Researcher: The target is the nucleotidyltransferase AbiEii toxin of a type IV toxin-antitoxin system from Algoriphagus antarcticus, possibly just one domain of it: MMFGLIFRKERLFPSILILLILLHEEFQKSTPKIRTHRLSRHLYDLGRILESEFAAKALASPELYMDIVHHRRVLTKINGLDYSKHAPKYLNPIPPTSMRDSWATDYKIMQEHMIYGDSLPFEQLLSKLTGLKAKINQLDWEIEVKK

The starting design is an 82-residue minibinder: PTEEEEKIEEEAEDLFQDMDEVFLDFKFVDPDDKEAKKELLEEAEENRKEFEKFLKKYPNNKSVKKYFKLAEKSFEYIKENQ

Modelled complex:
């Protein structure tokens, strides 16, 4: 949970890129290994940050993007990931179609237990994030993968 | 691995990912924003405490020990770079 996110503009800025990369890494897994439990919060958080003034700034920050990718590749280093797919043109924060029902169920549980007030229906959230994906996939940032 | 062992590994991975998220936020926070750094350390301390409870429940599980060790590296970085 990104508690205090609205009050910390500098935290909002890197979090867009971090959330995109974390979701992308999860969805690279084979379907039986994709986790769902409490992970739909990342979709919700990403949708909320997109309403902020920092969305455009994040999508204009290739150096920050590369630093985050470097951290994931070198320091976090999840086995089985193909880090060449961290280039923006391959980035995918959208759950595969076969997982949509389980992620929708997780999102509903989160809406009931974690969110007080308005939140987008799951399908509208995915539509919004599909638009974000299209913007990211247009970026021509190249990453260098040595390992 | 049994169905129970797979669920234990999934929860250990979730606990590690919770800590790694805090670590990433901390790494990229404005280094002069002391209030944000304090809040992130507090969140890391809560995550570590939760993971310690899980480790005590499964102290001999290889996956739990592995992910706890990774989470500890993240926590140590946050603590040392206040």
């Amino acid at each position: 949970m990104m508690f205090g996110l609205i009050f910390r503009k500098e935290r909002l800025f890197p979090s867009i890129l971090i959330l995109l990369i974390l979701l992308h890494e999860e969805f690279q897994k084979s379907t039986p290994k994709i986790r769902t439990h409490r992970l739909s919060r990342h979709l919700y958080d990403l949708g909320r940050i997109l309403e902020s003034e920092f969305a455009a700034k994040a999508l204009a920050s290739p150096e920050l993007y590369m630093d985050i990718v470097h951290h994931r590749r070198v320091l976090t280093k999840i086995n089985g990931l193909d880090y060449s797919k961290h280039a923006p043109k391959y980035l995918n924060p959208i759950p595969p179609t076969s997982m949509r029902d389980s992620w929708a169920t997780d999102y509903k549980i989160m809406q009931e237990h974690m969110i007080y007030g308005d939140s987008l229906p799951f399908e509208q959230l995915l539509s919004k994030l599909t638009g974000l994906k299209a913007k990211i996939n247009q970026l021509d940032w190249e990453i260098e993968v040595k390992k | 691995p049994t169905e129970e062992e797979e669920k234990i590994e999934e929860e250990a991975e979730d606990l590690f990912q919770d800590m790694d998220e805090v670590f990433l936020d901390f790494k990229f926070v404005d280094p002069d924003d002391k209030e944000a750094k304090k809040e992130l350390l507090e969140e890391a301390e809560e995550n570590r405490k939760e993971f310690e409870k899980f480790l005590k429940k499964y102290p001999n599980n290889k996956s739990v020990k592995k992910y706890f060790k990774l989470a500890e590296k993240s926590f140590e970085y946050i603590k040392e770079n206040q």

Where do they meet?

Modeller: The binder's first helix lies against a nonpolar target patch that includes P14, I18, L22, L64 and I68. Acidic binder residues pair with the target's R8, K29, R35, R41 and R72. All structures and outcomes here are computed predictions, with no experimental test behind them.

Researcher: Binder D18, in the first helix, forms a salt bridge with target R41. What does D18N do?

Modeller: Predicted affinity is about unchanged, so the start remains the working design. The neutral asparagine gives up the bridge and only grazes target R38, suggesting that this charge pair contributes little.

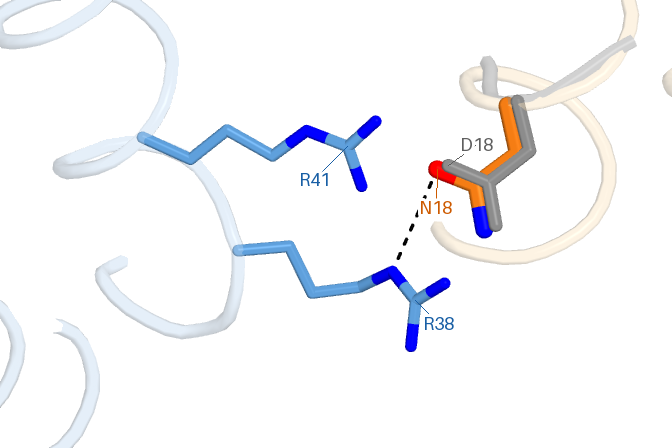
Binder D18N near target R38 and R41, with the old side chain gray, the new one orange and target residues blue. These views use one predicted model apiece and draw its polar contacts as dashes; the text goes by what most predictions agree on, which may be fewer bonds.

Researcher: Binder E21 rests on target L22, and E39, in the second helix, pairs with target R8. What about E21D with E39A?

Modeller: The variant scores below the working design and has no reliable pose. One replacement shortens a side chain and the other removes a charge, but their effects cannot be separated.

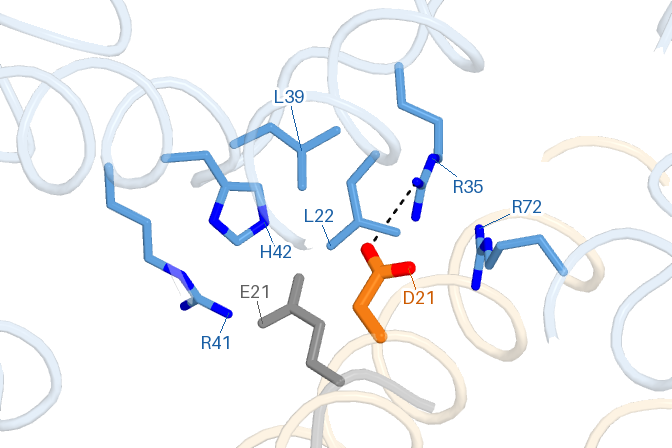
Binder E21D with target L22, R35, R41 and R72.

Researcher: Consider F23Q, V29E, D30K and L40E. Binder F23 lies against target H71, loop residues V29 and D30 skim target R11 and E10 respectively, and L40 has no lasting contact.

Modeller: Predicted affinity falls, and the binder's placement becomes uncertain. Three nonpolar side chains turn polar at once, which could cost packing at the interface or within the binder.

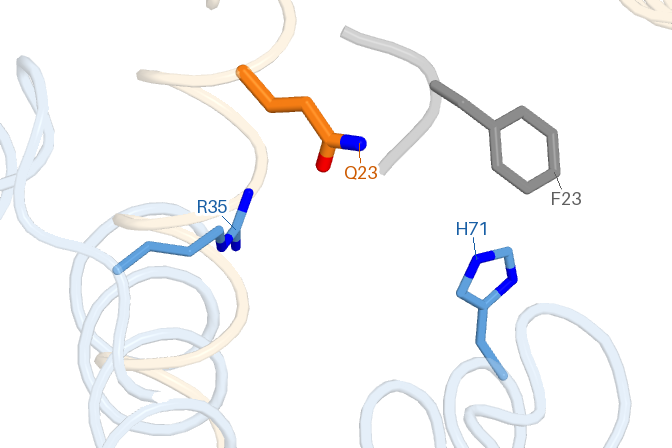
Binder F23Q, overlaid on the working design's pose, with target R35 and H71.

Researcher: Binder F28 sits against target P14, L64, D67 and I68, while A36 brushes target R8 and R11. How do F28R and A36D fare?

Modeller: They score below the working design, without a trustworthy pose. A charged arginine probably suits that mostly nonpolar patch poorly, though A36D may contribute.

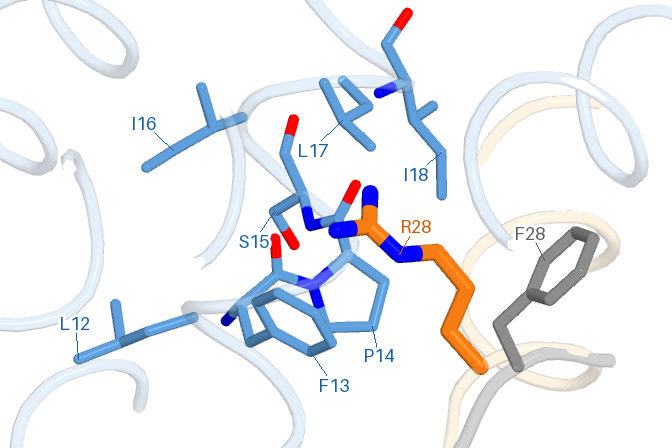
Binder F28R, overlaid on the working design's pose, with target P14, S15 and I18.

Researcher: Suppose F28M comes with F16L, K27R and D30E. Besides F28's patch, binder F16 touches target T76, K27 grazes target H71 and L75, and D30 grazes target E10.

Modeller: Predicted affinity falls, and no dependable arrangement emerges. The replacements look conservative, but two flat aromatic rings disappear, and their shape may matter as well as their hydrophobicity.

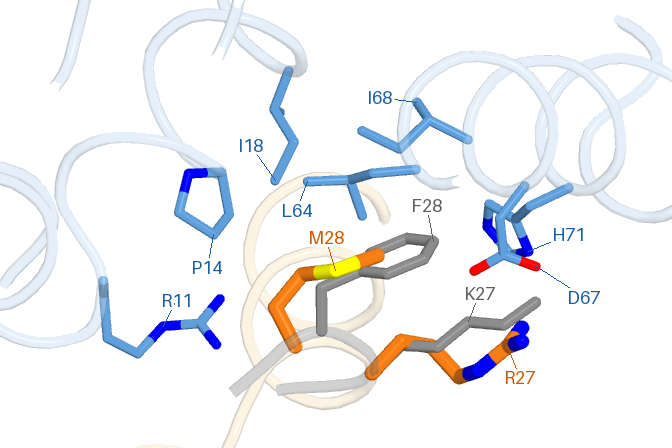
Binder F28M and K27R with target P14, I18, L64, I68 and H71.

Researcher: Binder E13 pairs with target K29 and leans on target R35, but is near the like-charged target E26. What if E13S joins E21D, which shortens the residue on target L22?

Modeller: This variant scores below the working design, with its pose unresolved. Any relief from repulsion may be outweighed by lost contacts, but neither replacement is tested alone.

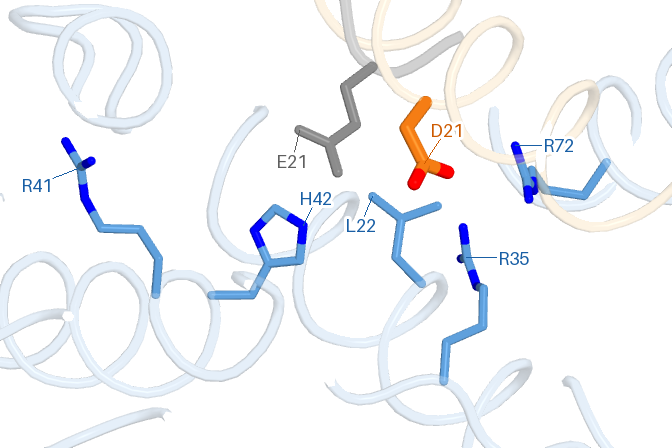
Binder E21D with target L22, R35, H42 and R72.

Researcher: And F28I with L40Y? Binder F28 covers the patch around target L64 and I68, and L40 has no steady partner.

Modeller: Predicted affinity falls, and the docking is uncertain. Branched isoleucine may cover the patch less well than a ring, or tyrosine may disturb the second helix.

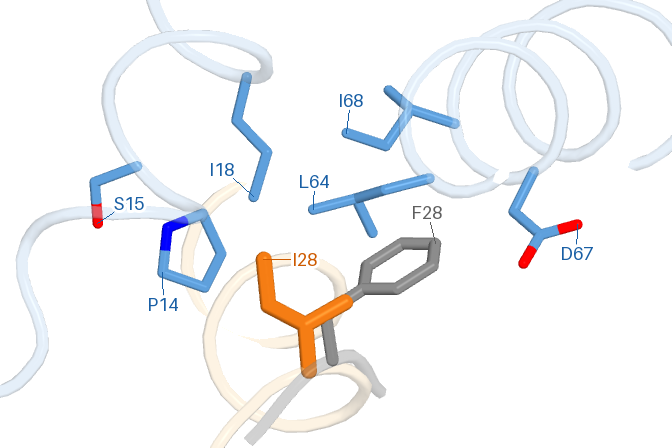
Binder F28I with target P14, I18, L64, D67 and I68.

Researcher: Binder D25, in the first helix, makes only glancing contact with target S15 and I18. What happens with D25F?

Modeller: Predicted affinity rises sharply, and this becomes the working design. The ring packs against target S15, I18 and L19, probably burying nonpolar surface that a water-loving carboxylate could not. The pose shifts too: binder Q17, L24 and F28 gain contacts with target R35, R72 and H71 respectively, while binder F16 leaves target T76.

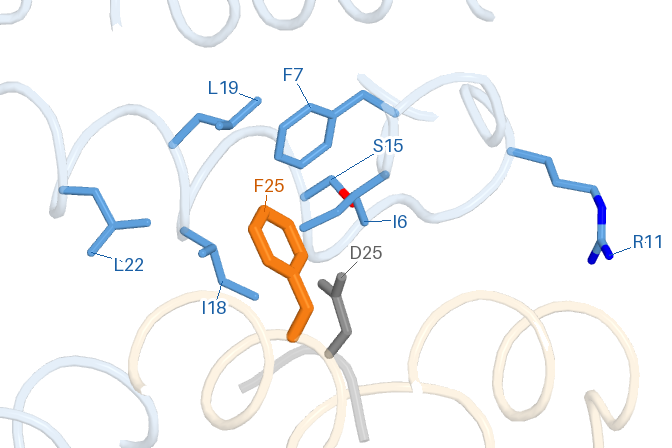
Binder D25F with target S15, I18, L19 and L22.

Researcher: Binder E50, in the second helix, has no consistent target contact. What does E50A do?

Modeller: It scores level with the working design and is not kept. Alanine finds no partner either, and a salt bridge between binder E39 and target R8 appears without evident benefit.

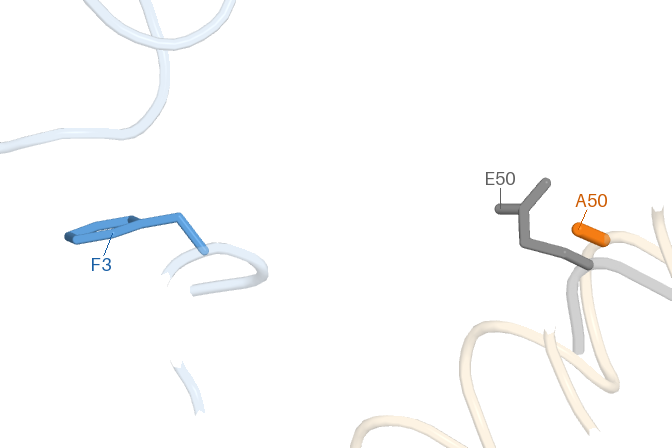
Binder E50A with target F3.

Researcher: Take D18E, D20E, F28V and N47G. Binder D18 now pairs with target R35 and R38, and D20 with target R72. F28 touches target I18, L64, D67, I68 and H71, while N47 is free of the target.

Modeller: Predicted affinity falls. Both lengthened acids lose their bridges: binder E18 has no steady contact, and E20 rests on target T76. Binder V28 reaches only target P14 and I18, G47 touches nothing, and E21 loses its bridge to target R41. Poorer packing and lost charge pairs are both plausible causes, and glycine may loosen the helix.

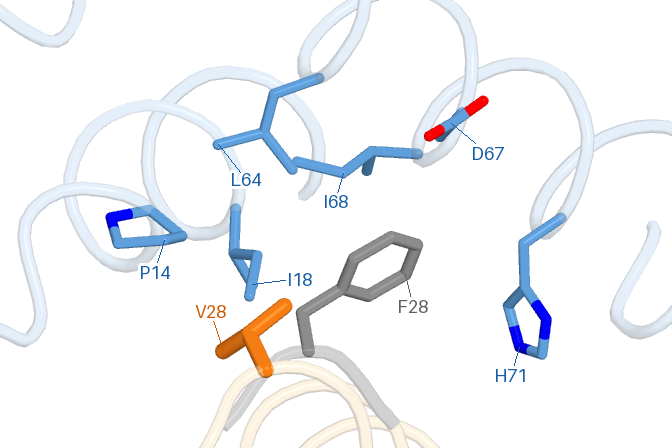
Binder F28V with target P14, I18, L64, I68 and H71.

Researcher: What about E50M, a longer nonpolar side chain at that non-contacting position?

Modeller: Predicted affinity hardly moves, and the working design stays. Methionine makes no steady contact, so binder position 50 seems to lie outside the useful interface.

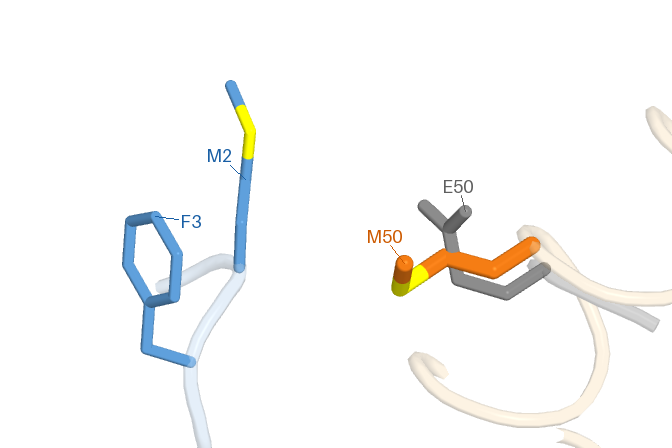
Binder E50M with target M2 and F3.

Researcher: Now E10D, F16W, D18Y and K27S. Binder E10 and F16 lack steady contacts, D18 bridges to target R35 and R38, and K27 lies on target H71.

Modeller: The variant scores above the working design, and all four are carried forward. Binder D10 pairs with target K33, W16 covers target T76 and I78, Y18 packs along target R38 and R41, and S27 hydrogen-bonds to target H71. Binder F23 also reaches target L75. Large rings can cover loop surface and lie against arginine side chains, which may help, but the credit belongs to the set.

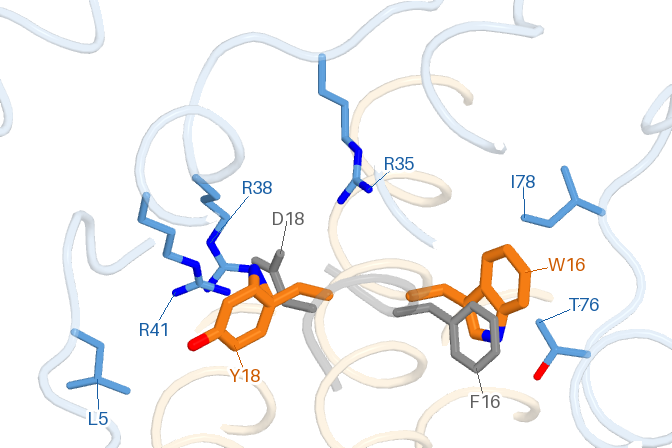
Binder D18Y and F16W with target R35, R38, R41, T76 and I78.

Researcher: Binder D20 has a salt bridge to target R72 and a hydrogen bond to target T76. A36 has no steady contact. What do D20A and A36G give?

Modeller: Predicted affinity rises, and both enter the working design. Binder A20 simply rests on target T76, G36 makes no contact, and Q17 gains target I78, while the bridge from binder E39 to target R8 goes. The contacts do not clearly explain the gain. Alanine may favor the helix and avoid the cost of stripping water from an acid.

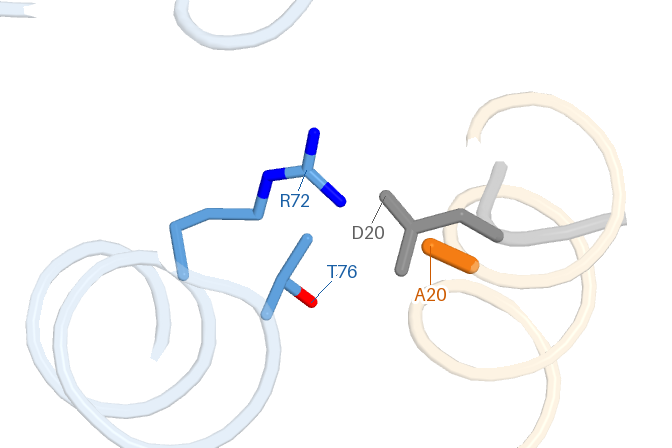
Binder D20A with target R72 and T76.

Researcher: Binder F23 packs against target H71 and L75, and F25 against target S15, I18 and L19. How about F23L with F25E?

Modeller: That scores far below the working design. Binder L23 keeps only target H71, and E25 trades its packing for a salt bridge with target R11. Binder W16 also loses target I78. Returning an acid to position 25 probably undoes the nonpolar burial, though F23L may add to the loss.

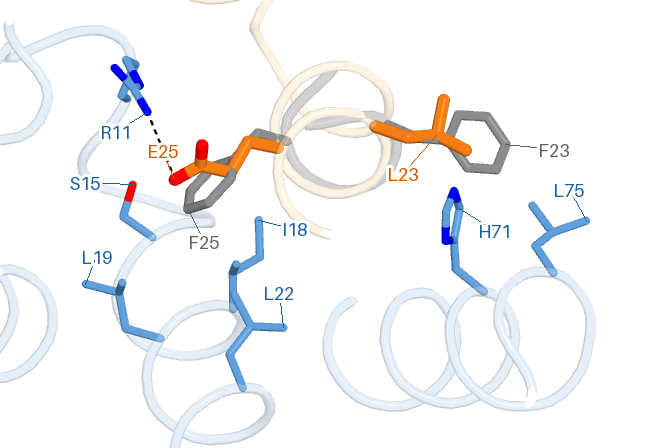
Binder F25E and F23L with target R11, I18, L19, H71 and L75.

Researcher: Binder L70, in the third helix, has no stable target contact. What does L70R do?

Modeller: Predicted affinity stays about the same, so it is not adopted. The arginine hydrogen-bonds to the backbone of target T76, but such a peripheral bond probably gains little over bonding to water.

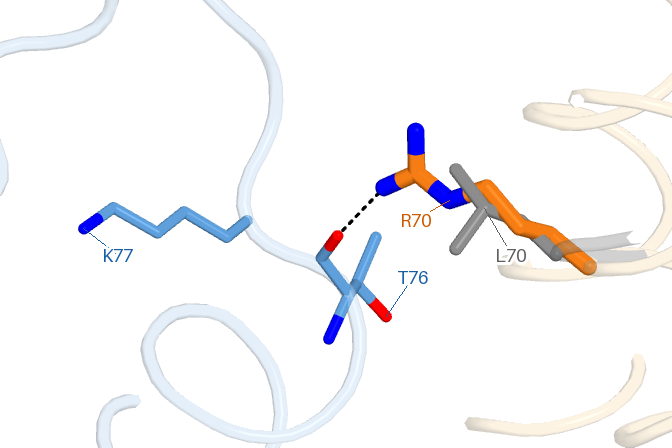
Binder L70R with target T76 and K77.

Researcher: What of F25L with D33N? Binder F25 lies on target S15, I18 and L19, and loop residue D33 has no regular partner.

Modeller: Predicted affinity falls steeply. Binder L25 keeps target I18 but exchanges the other two for target L5 and F7, while N33 hydrogen-bonds to the backbone of target R11. Leucine may be too small or the wrong shape to stand in for the ring, although D33N's share is unknown.

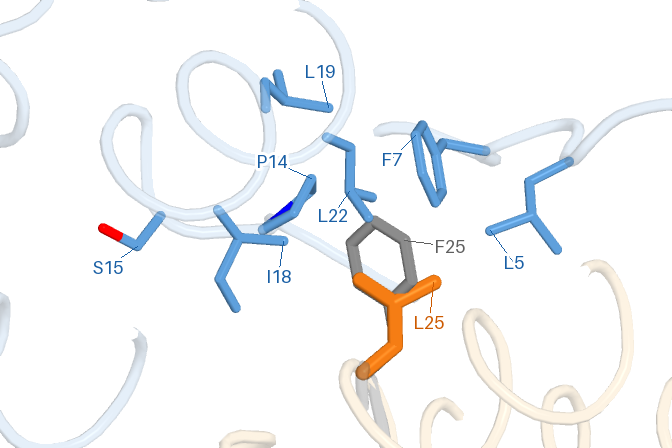
Binder F25L with target L5, F7, S15, I18 and L19.

Researcher: Binder E21 now touches target L22 and pairs with target R35, while N47 has no steady contact. What about E21D with N47D?

Modeller: This scores above the working design, and both are kept. Binder D21 retains its contacts and adds a salt bridge to target R72, and D47 pairs with target R38. The backbone of binder A20 also hydrogen-bonds to target R72. Acids plausibly suit this arginine-rich rim. E21D appeared in two losing variants before the pose shifted, so its value may depend on the setting, or its companions may determine the outcomes.

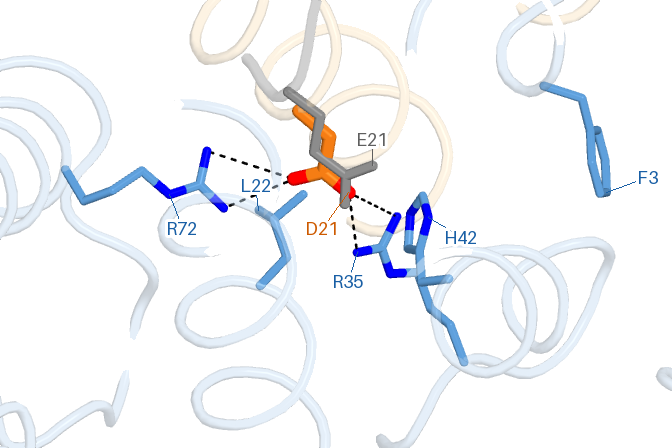
Binder E21D with target L22, R35 and R72.

Researcher: Consider Y18E with L24K. Binder Y18 packs against target R35, R38 and L39 and hydrogen-bonds to the backbone of target H37. L24 sits among target I18, L22, I68, H71 and R72.

Modeller: Predicted affinity falls a long way. Binder E18 swaps the ring's contacts for bridges to target R35 and R41. Binder K24 loses target L22 and brings a positive charge close to target R72. Burying lysine beside a like charge is probably costly, and losing the tyrosine may compound it.

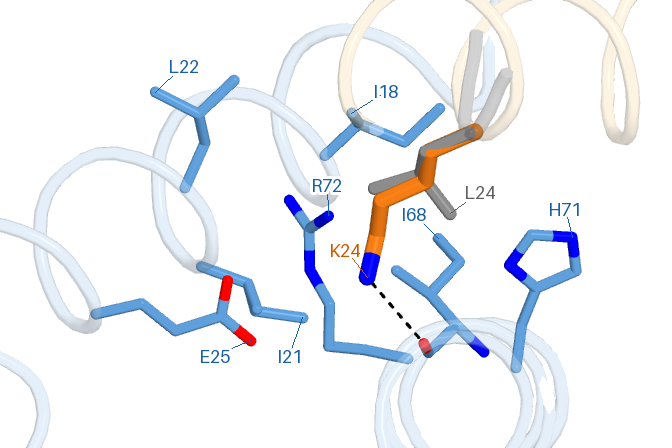
Binder L24K with target I18, L22, I68, H71 and R72.

Researcher: Which design comes out best overall?

Modeller: The one carrying E10D, F16W, D18Y, D20A, E21D, D25F, K27S, A36G and N47D. It scores far above the start, and its interface is predicted with confidence: PTEEEEKIEDEAEDLWQYMADVFLFFSFVDPDDKEGKKELLEEAEEDRKEFEKFLKKYPNNKSVKKYFKLAEKSFEYIKENQ

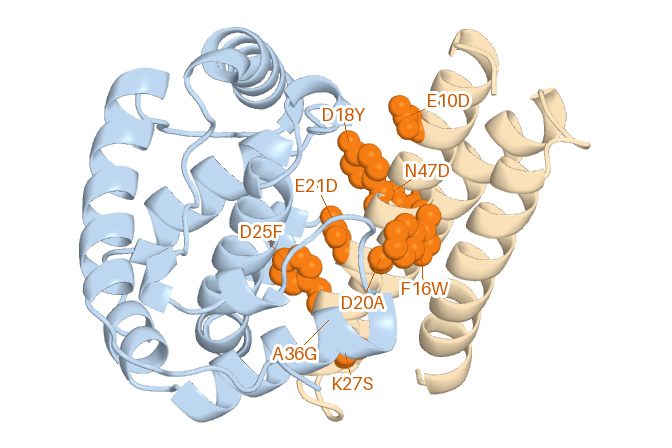
The final complex, with the target pale blue, the binder pale orange and side chains that differ from the start as orange spheres.

Researcher: What does this target want from a binder?

Modeller: The predictions favor a nonpolar center on the first helix. Binder F25 has the clearest support and ends up against target I6, I18, L19 and L22. Binder L24 and F28 cover the adjoining surface around target I18, I68 and H71, and F23 reaches target L75.

Around that center, they favor large rings at binder positions 16 and 18, small residues at 20 and 27, and acids at 10, 21 and 47 facing target lysine and arginines, though those preferences come from combined replacements. Changes at binder positions 50 and 70 offer little. The predictions argue against charges at 24, 25 or 28, smaller substitutes for the central phenylalanines, and giving up nonpolar packing to gain a salt bridge.